The target was a bacterial polyketide cyclase/dehydrase, or possibly one domain of it: MNAAEQATNLELTSKIATVVNLFKSEFPDARSDLKPWTNDPDTRELVDPDSIDIGFHFPGVSRSLQSRSILVQIRFHEDPLNGDRACIGVEAAGFDHRGKQWRLSTVENWSFVGAVQPSPEVGEKLKSFCREIIRVFNQPTAPE

The starting binder was an antibody Fv: VH: QVQLQQSGPDVVRPGVSVKISCKGSGYTFTDYQMHWVKQSHAKSLEWIGVIDPKTGITKYNQKFKGKAAITVDKSSSTAYLELARLTSEDSAIYYCASYSLKYAKFYWGQGTSVTVSS VL: DIVLTQSPATLSVTPGDSVSLSCRASQTVYVLLHWYQQKSHESPRLLIKYASILESGIPSRFSGSGSGTDFTLSINSVETEDFGMYFCQQTYKYPFTFGAGTKLELK

Predicted structure:
């Protein structure tokens, strides 16, 4: 689901902002998009209602990124005993005018799959970013 | 800091029950689930079950249904494991573990040895 | 129930060696897998949480990797205090389950 719709409290809003800032520190030319999904009934049906989804858009297609846009989807597991949630995985997908060009998933051996893939250096930055997302959502923000 | 203090060792006869306590301190007791784990003489670890101290809702490993009962006293920040109809197979070290998926925190008690002697 | 299979059962090493311990799940546990060290007559000590996050106070020579079904605990340059038992645990589905352990011992 769009990150804008999932930002229902201060903790989630702060964590989403942290993720945006982490991405922009590595890719300063990116523009964040907290509503990457349109409110189209057909698209809505395919969107994970429990995920936090953030788009990142670039001025143009980069050879090192092999995309103009990156969709980041943060997936959660809910404990059926008490409803607590933890981040269980992150997926990143690169898009251009031809559609999806590549995908990275932390639950599919951290490998890039697709017609093309980012350069090795940029690929490691994207993997590091996904690891930091898991850390951000699986650590309390308030010290006790 | 966070501590889980368990009751001392028990030596008991077959067929009786024992009740092990686990007192939590240094954290908000009701924000964490209380789990119980058995460690047998073969050093294998087996999850017994869990209680949510806030609601009293429990979940048990099917292997321990009818053997184990998990309860809490919120006012004393104490969890209990009761083991019924003890046999020599129940001789083990029993751990309480405080766990929160939300806080990504895990705390373990020191363990309680239960010995069932014939 | 999710079965966790640890290998090898015993690993004999000399201090200074680098080692890897394996944990395989019978179905995906995503990143909800944790690594523990246990020395004789002690409670388990958490080393790695959520597959790869080092617990506070654990030496940086310990690291974890993997997701889904295949997980690895790595110890870079084993020290004498590292000898003992190592367990993996999944917290994705009830009942929570543990591996049978890997014993790390002096060669």
């Amino acid at each position: 689901m769009n990150a804008a719709e999932q930002a229902t409290n201060l903790e989630l809003t702060s964590k989403i902002a942290t993720v945006v800032n982490l991405f922009k520190s590595e890719f300063p030319d990116a523009r964040s998009d907290l509503k990457p999904w349109t409110n189209d009934p057909d698209t809505r049906e395919l969107v994970d209602p429990d995920s936090i989804d953030i788009g990142f858009h670039f001025p143009g297609v980069s050879r090192s990124l092999q995309s103009r846009s990156i969709l980041v989807q943060i997936r959660f597991h809910e404990d059926p005993l008490n409803g607590d949630r933890a981040c269980i995985g992150v997926e990143a997908a690169g898009f251009d005018h031809r559609g999806k060009q590549w995908r990275l998933s932390t639950v599919e051996n951290w490998s890039f799959v697709g017609a093309v893939q980012p350069s090795p250096e940029v690929g490691e930055k994207l993997k590091s970013f996904c690891r930091e997302i898991i850390r951000v959502f699986n650590q309390p923000t308030a010290p006790e | 800091q966070v501590q889980l203090q368990q009751s001392g060792p028990d030596v008991v006869r077959p067929g009786v029950s024992v009740k092990i306590s686990c007192k939590g301190s240094g954290y908000t007791f009701t924000d964490y689930q209380m789990h119980w784990v058995k460690q047998s003489h073969a050093k294998s670890l087996e999850w017994i079950g869990v209680i949510d101290p806030k609601t009293g809702i429990t979940k048990y490993n099917q292997k321990f249904k009818g053997k184990a009962a998990i309860t809490v006293d919120k006012s004393s920040s104490t969890a209990y494991l009761e083991l019924a109809r003890l046999t020599s197979e129940d001789s083990a070290i029993y751990y309480c573990a405080s766990y929160s998926l939300k806080y990504a925190k895990f705390y373990w008690g020191q363990g309680t040895s239960v010995t069932v002697s014939s | 129930d999710i079965v966790l299979t640890q290998s090898p059962a015993t690993l004999s090493v000399t201090p200074g060696d680098s080692v890897s311990l394996s944990c395989r799940a019978s179905q995906t546990v995503y990143v909800l897998l944790h690594w523990y060290q246990q020395k004789s007559h002690e409670s388990p000590r958490l080393l790695i949480k959520y597959a790869s996050i080092l617990e506070s106070g654990i030496p940086s020579r310990f690291s974890g990797s993997g997701s889904g079904t295949d997980f690895t605990l790595s110890i870079n340059s084993v020290e004498t205090e590292d000898f003992g038992m190592y367990f993996c645990q999944q917290t994705y589905k009830y009942p929570f389950t543990f591996g049978a352990g890997t014993k790390l011992e002096l060669k």

Binder residues carry H: for the heavy chain or L: for the light chain, and target residues have no prefix. Numbering runs sequentially along each chain rather than following an antibody scheme. All structures and effects on binding described here are computed estimates, not measurements.

The site centered on the strands from His77 to Gly89 and their connecting loop, flanked by a loop around Val107 and a helix bearing Arg135 and Asn138. At the start, H:Gln33 and L:Tyr94 hydrogen-bonded to Asp79 and joined the heavy chain's CDR-H2 loop around Leu81. CDR-H3 lay over Asp84 to Ala86, CDR-L1 covered Ile88, and CDR-L2 met the helix. This Fv was the first working design, against which mutated candidates were compared.

The first candidate had methionine in place of H:Asp52, which packed on Leu81, and glycine in place of L:Tyr94, which hydrogen-bonded to Asp79 and lay against Pro80 and Leu81. The pair was computed to be strongly unfavorable, and the complex could not be modelled reliably. Both mutations disturbed the surroundings of Leu81, so either could have been responsible.

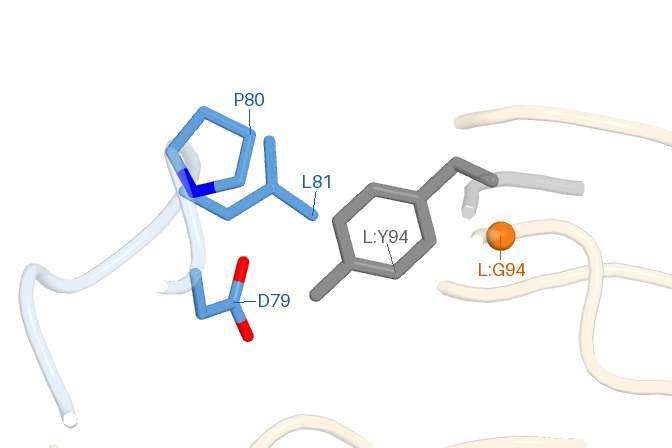
Glycine in place of L:Tyr94 near Asp79, Pro80 and Leu81, with old side chains in gray, new ones in orange and target residues in blue throughout the close-ups. Dashes in these pictures mark polar contacts in a single prediction; the text counts only contacts that most of the models share.

The next candidate put lysine in place of H:Asp52, the neighbor of Leu81. This single mutation was computed to be highly unfavorable, again with no trustworthy binding arrangement. Lysine and methionine are both longer than aspartate and lack its negative charge, which suggested that this position needed a short or acidic side chain.

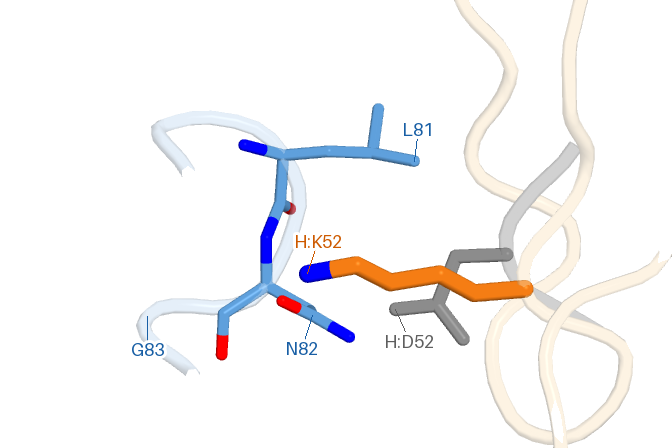
Lysine in place of H:Asp52, overlaid on the earlier design's pose beside Leu81, Asn82 and Gly83.

Alanine in place of H:Ile57, which rested on Leu81, came together with leucine in place of H:Lys105, which had no lasting contact with the target. The combination was computed to be favorable and became the working design. H:Ala57 only grazed Leu81, but H:Leu105 packed on Pro140. Nearby, H:Tyr103 reached Gln139, and H:Lys102 left Asp84 for a salt bridge with Glu11, though this brought it near the like-charged Lys15. Nonpolar contact with the proline ring may have helped, but neither mutation was tested alone.

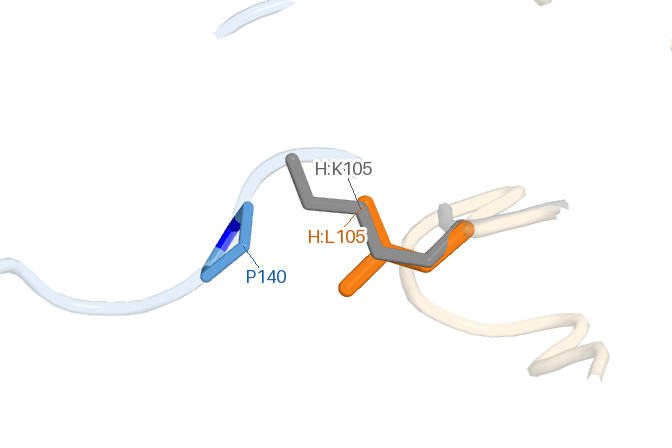
Leucine in place of H:Lys105, shown with Pro140.

Tyrosine was then tried in place of L:Val31, which sat against Ile88. The change was computed to be unfavorable. The ring kept Ile88, spread onto Gly89, Thr106 and Val107, and hydrogen-bonded to Thr106, Val107 and Trp110, while L:Ile53 lost touch with Ile134. Its bulk may have displaced the neighboring light-chain loop, so added contacts did not amount to a better fit.

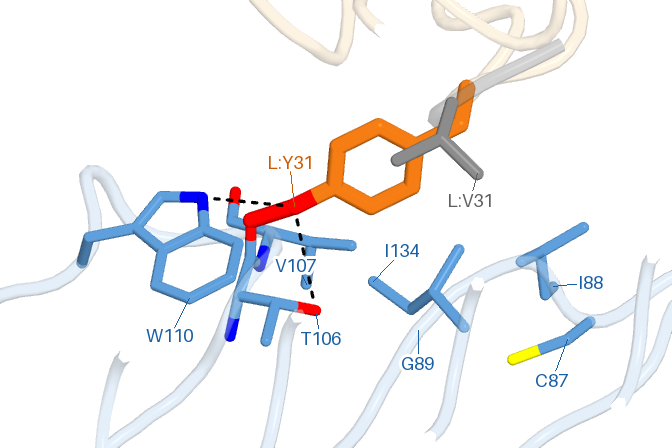
Tyrosine in place of L:Val31 among Ile88, Gly89, Thr106, Val107 and Trp110.

Another candidate carried serine in place of L:Lys49, a framework residue that just brushed Gln139. Its computed effect was neutral, and the working design was kept. The serine made no persistent contact, and CDR-H3 exchanged a few of its own. The lysine had apparently contributed little.

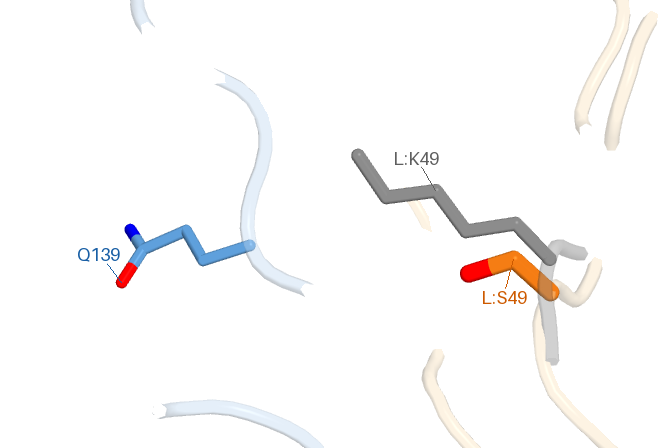
Serine in place of L:Lys49, shown with Gln139.

Asparagine in place of H:Gln33, which hydrogen-bonded to Asp79 and touched Leu81, was paired with glutamate in place of L:Tyr50, which packed on Asn138. Together they were computed to make essentially no difference, and were not retained. H:Asn33 gave up Leu81 but kept the bond to Asp79 and added one to Asn82, while L:Glu50 had no regular partner. A shorter amide could apparently still serve Asp79, although a gain at one position might have hidden a loss at the other.

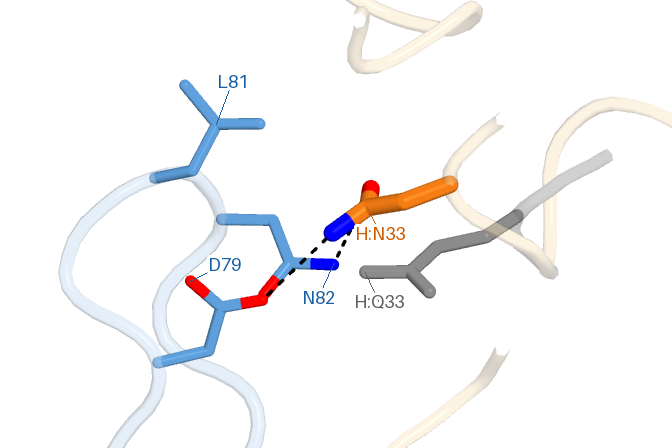
Asparagine in place of H:Gln33 beside Asp79, Leu81 and Asn82.

Next came isoleucine in place of H:Tyr103 and threonine in place of L:Val31. The tyrosine had hydrogen-bonded to Glu11 and lain on Gln139 and Pro140, and the valine had covered Ile88. This candidate was computed to be unfavorable. H:Ile103 kept only Pro140, L:Thr31 scarcely met Ile88, and CDR-L2 lost contacts with Ile134 and Asn138. The cost could have come from losing the tyrosine's hydroxyl, from setting a polar group against Ile88, or from both.

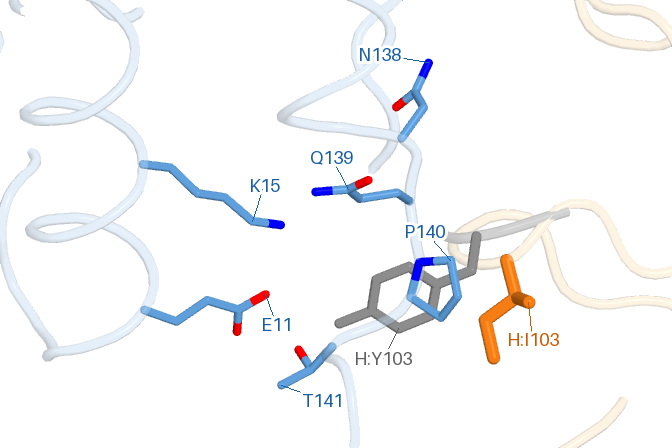
Isoleucine in place of H:Tyr103 near Glu11, Gln139 and Pro140.

Glycine was then put in place of H:Leu101, which packed on His77, Asp79, Asp84, Arg85 and Ala86. The mutation was computed to be favorable and was carried into the working design. H:Gly101 lay elsewhere, lightly touching Asn138, Gln139 and Pro140. H:Tyr103 now packed on Ala86 and hydrogen-bonded to Asp79, and L:Tyr50 gained Ile134. Glycine's flexibility probably let CDR-H3 rearrange, taking a greasy side chain off a largely charged patch and bringing in one that could hydrogen-bond.

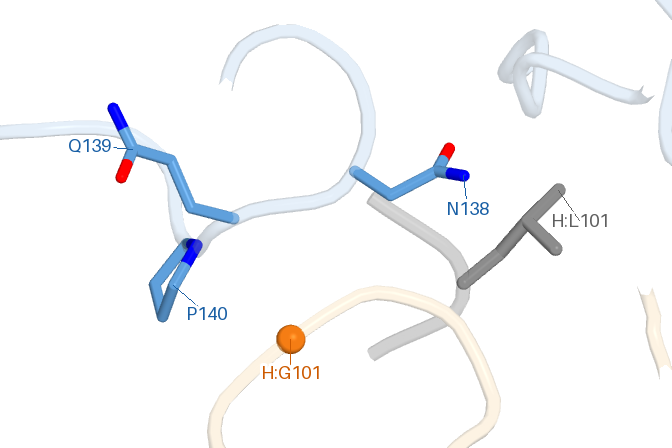
Glycine in place of H:Leu101 near Asn138, Gln139 and Pro140, with the old binder overlaid on the new pose.

The following candidate had valine in place of H:Gln33, the residue bonded to Asp79 and resting on Leu81. On its own, this was computed to be very unfavorable. Valine made only glancing contact with Leu81 and Asn82, and a new salt bridge from H:Lys102 to Asp84 did not compensate. Since asparagine had kept the bond to Asp79 and been tolerated, the missing hydrogen-bond donor was the likely cause.

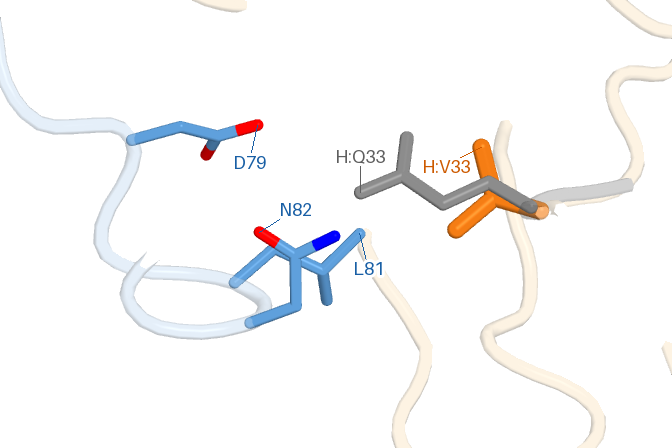
Valine in place of H:Gln33 beside Asp79, Leu81 and Asn82.

Threonine in place of H:Gly101, which skimmed Asn138 to Pro140, was combined with phenylalanine in place of L:Tyr92, which packed on His77 and Ile88 and bonded to His77 through its backbone. The result was computed to be unfavorable. H:Thr101 settled on Ala86, as leucine had, and L:Phe92 kept His77 but lost Ile88. A side chain at H:101 may have undone the arrangement that glycine allowed, though the phenylalanine could also have contributed.

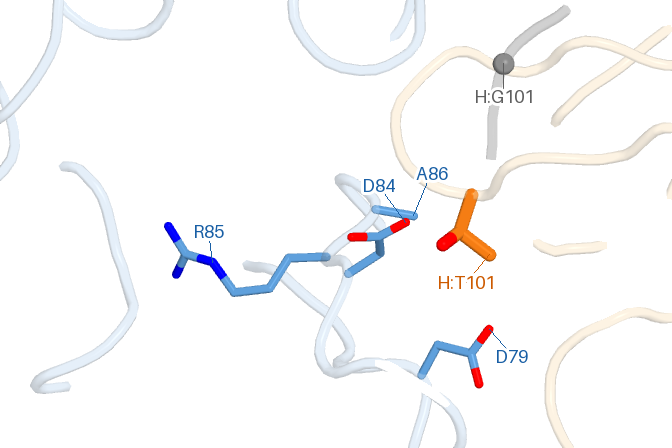
Threonine in place of H:Gly101 near Asp79, Asp84, Arg85 and Ala86, with the old binder overlaid on the new pose.

Phenylalanine in place of L:Tyr92, the partner of His77 and Ile88, was also tried with glutamine in place of L:Ile53, which packed on Ile134 and Arg135. This pairing was computed to be unfavorable. L:Phe92 preserved the tyrosine's contacts, whereas L:Gln53 held only Arg135. Losing nonpolar packing on Ile134 was a plausible reason, but the missing hydroxyl at L:92, common to both candidates, could not be excluded.

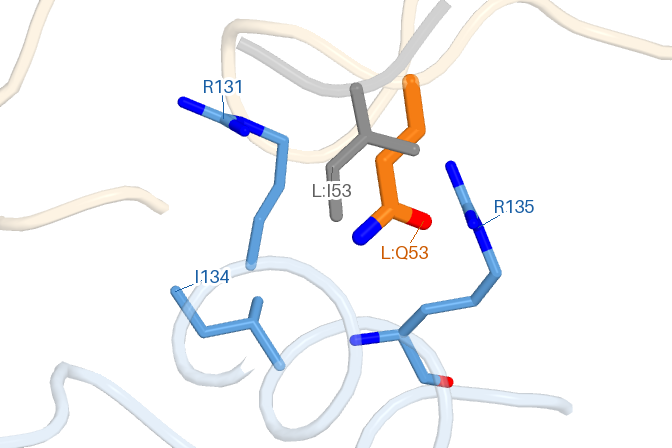
Glutamine in place of L:Ile53 beside Arg131, Ile134 and Arg135.

One candidate had tyrosine in place of L:Val31 and tryptophan in place of L:Ser52. By then the valine packed on Ile88 and Ile134 and shared a backbone hydrogen bond with Ile88, while the serine hardly reached Trp110 and Arg131. The two aromatics were computed to be unfavorable. L:Tyr31 bonded to Thr106 and Trp110 but left Ile88. L:Trp52 lay along Arg131, Ile134 and Arg135, while L:Tyr50 and L:Ile53 lost Ile134 and L:Tyr30 lost Val107. The large rings seemed to win contacts at their neighbors' expense.

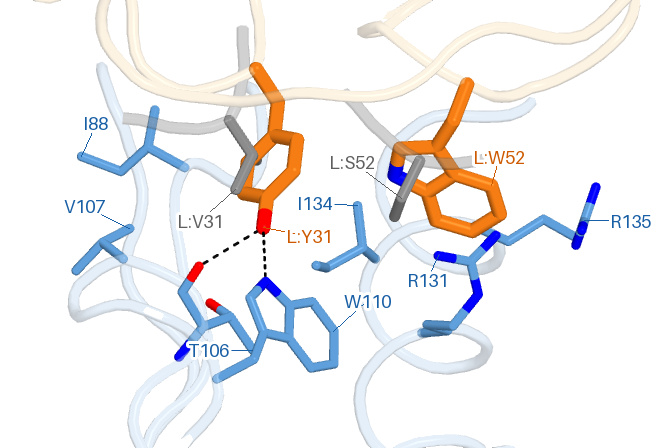
Tyrosine in place of L:Val31 and tryptophan in place of L:Ser52, with Ile88, Thr106, Trp110, Arg131, Ile134 and Arg135.

Asparagine in place of H:Thr58, at the fringe of Leu81, was tested with isoleucine in place of L:Leu32, which packed on Ala86 and Ile88. The effect was computed to be unfavorable. H:Asn58 remained just as peripheral, and L:Ile32 kept Ile88 but not Ala86. Isoleucine branches closer to the backbone and may have fitted less well, though so small a change in contacts was a weak explanation.

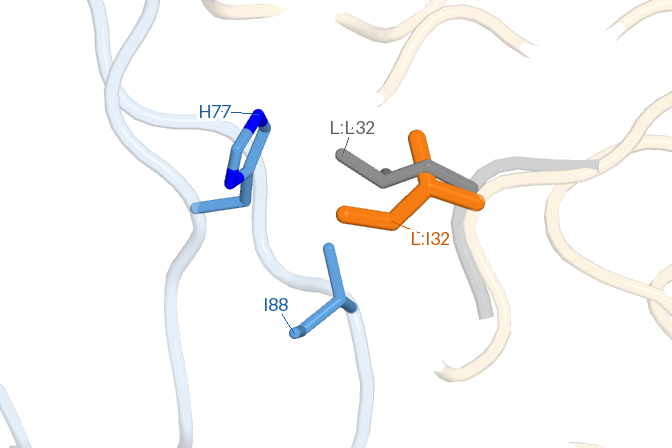
Isoleucine in place of L:Leu32 near His77 and Ile88, with the old binder overlaid on the new pose.

Glycine in place of H:Gln33, the partner of Asp79 and Leu81, was joined by valine in place of L:Ile53, which lay on Ile134 and Arg135. These mutations were computed to be severely unfavorable, leaving the binder's placement uncertain. Like valine at H:33, glycine had no side-chain donor for Asp79, which may have been enough, although the shortened L:53 was never examined separately.

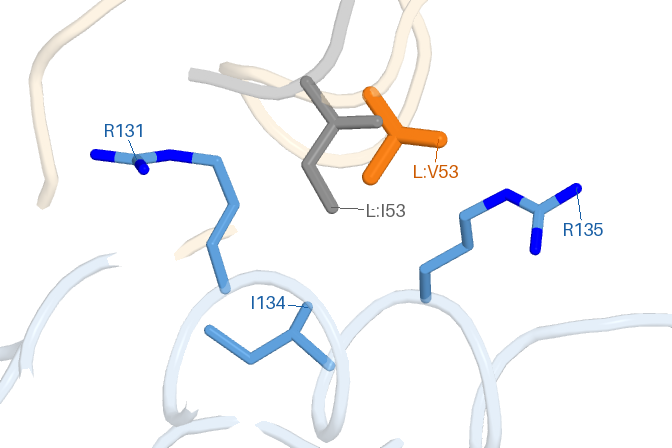
Valine in place of L:Ile53, shown with Arg131, Ile134 and Arg135.

Arginine was put in place of H:Tyr103, which hydrogen-bonded to Asp79 and packed on it and on Ala86. This mutation was computed to be favorable and entered the working design. H:Arg103 stayed on Ala86 and hydrogen-bonded to both the side chain and the backbone of His77. L:Tyr92 gave up its own bond to His77, while H:Lys102 formed a salt bridge with Asp84. A long, positively charged donor probably suited a surface bordered by Glu78, Asp79 and Asp84.

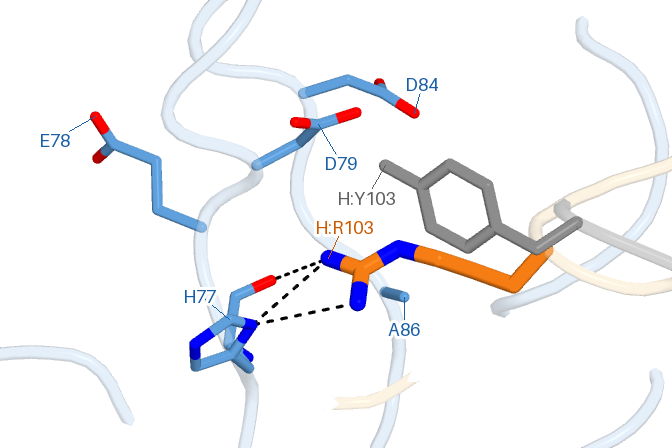
Arginine in place of H:Tyr103 among His77, Glu78, Asp79, Asp84 and Ala86.

That candidate was the best overall, combining H:Ala57, H:Gly101, H:Arg103 and H:Leu105. It was computed to be far more favorable than the starting Fv, and its interface was predicted with confidence.

Its sequence was: VH: QVQLQQSGPDVVRPGVSVKISCKGSGYTFTDYQMHWVKQSHAKSLEWIGVIDPKTGATKYNQKFKGKAAITVDKSSSTAYLELARLTSEDSAIYYCASYSGKRALFYWGQGTSVTVSS VL: DIVLTQSPATLSVTPGDSVSLSCRASQTVYVLLHWYQQKSHESPRLLIKYASILESGIPSRFSGSGSGTDFTLSINSVETEDFGMYFCQQTYKYPFTFGAGTKLELK

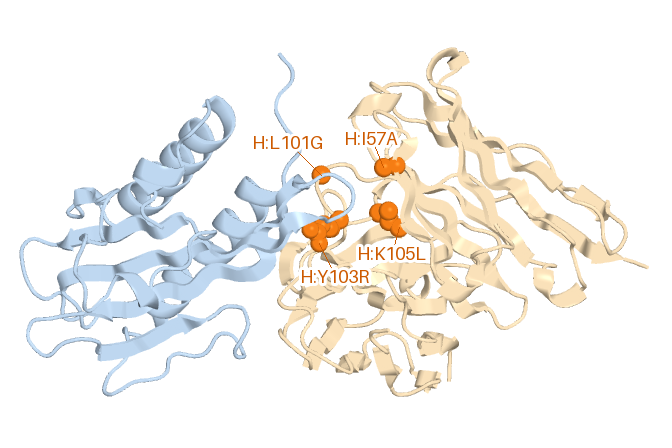
The final complex, with the target in pale blue, the binder in pale orange and side chains that differ from the start as orange spheres.

Overall, the predictions favored an amide at H:33 to hydrogen-bond with Asp79, and keeping H:Asp52 and L:Tyr94 around Leu81, although the tyrosine was never changed alone. In CDR-H3 they favored glycine at H:101, with H:Lys102 facing Asp84 and H:Arg103 bonding to His77. H:Ala57 and H:Leu105 were supported only as a pair. Over Ile88 and Ile134 they favored the modest nonpolar side chains of L:Val31, L:Leu32 and L:Ile53, mostly on the evidence of paired mutations. They argued against removing the donor at H:33, placing long side chains at H:52, restoring a side chain at H:101, or crowding L:31 with an aromatic ring, even one that added contacts.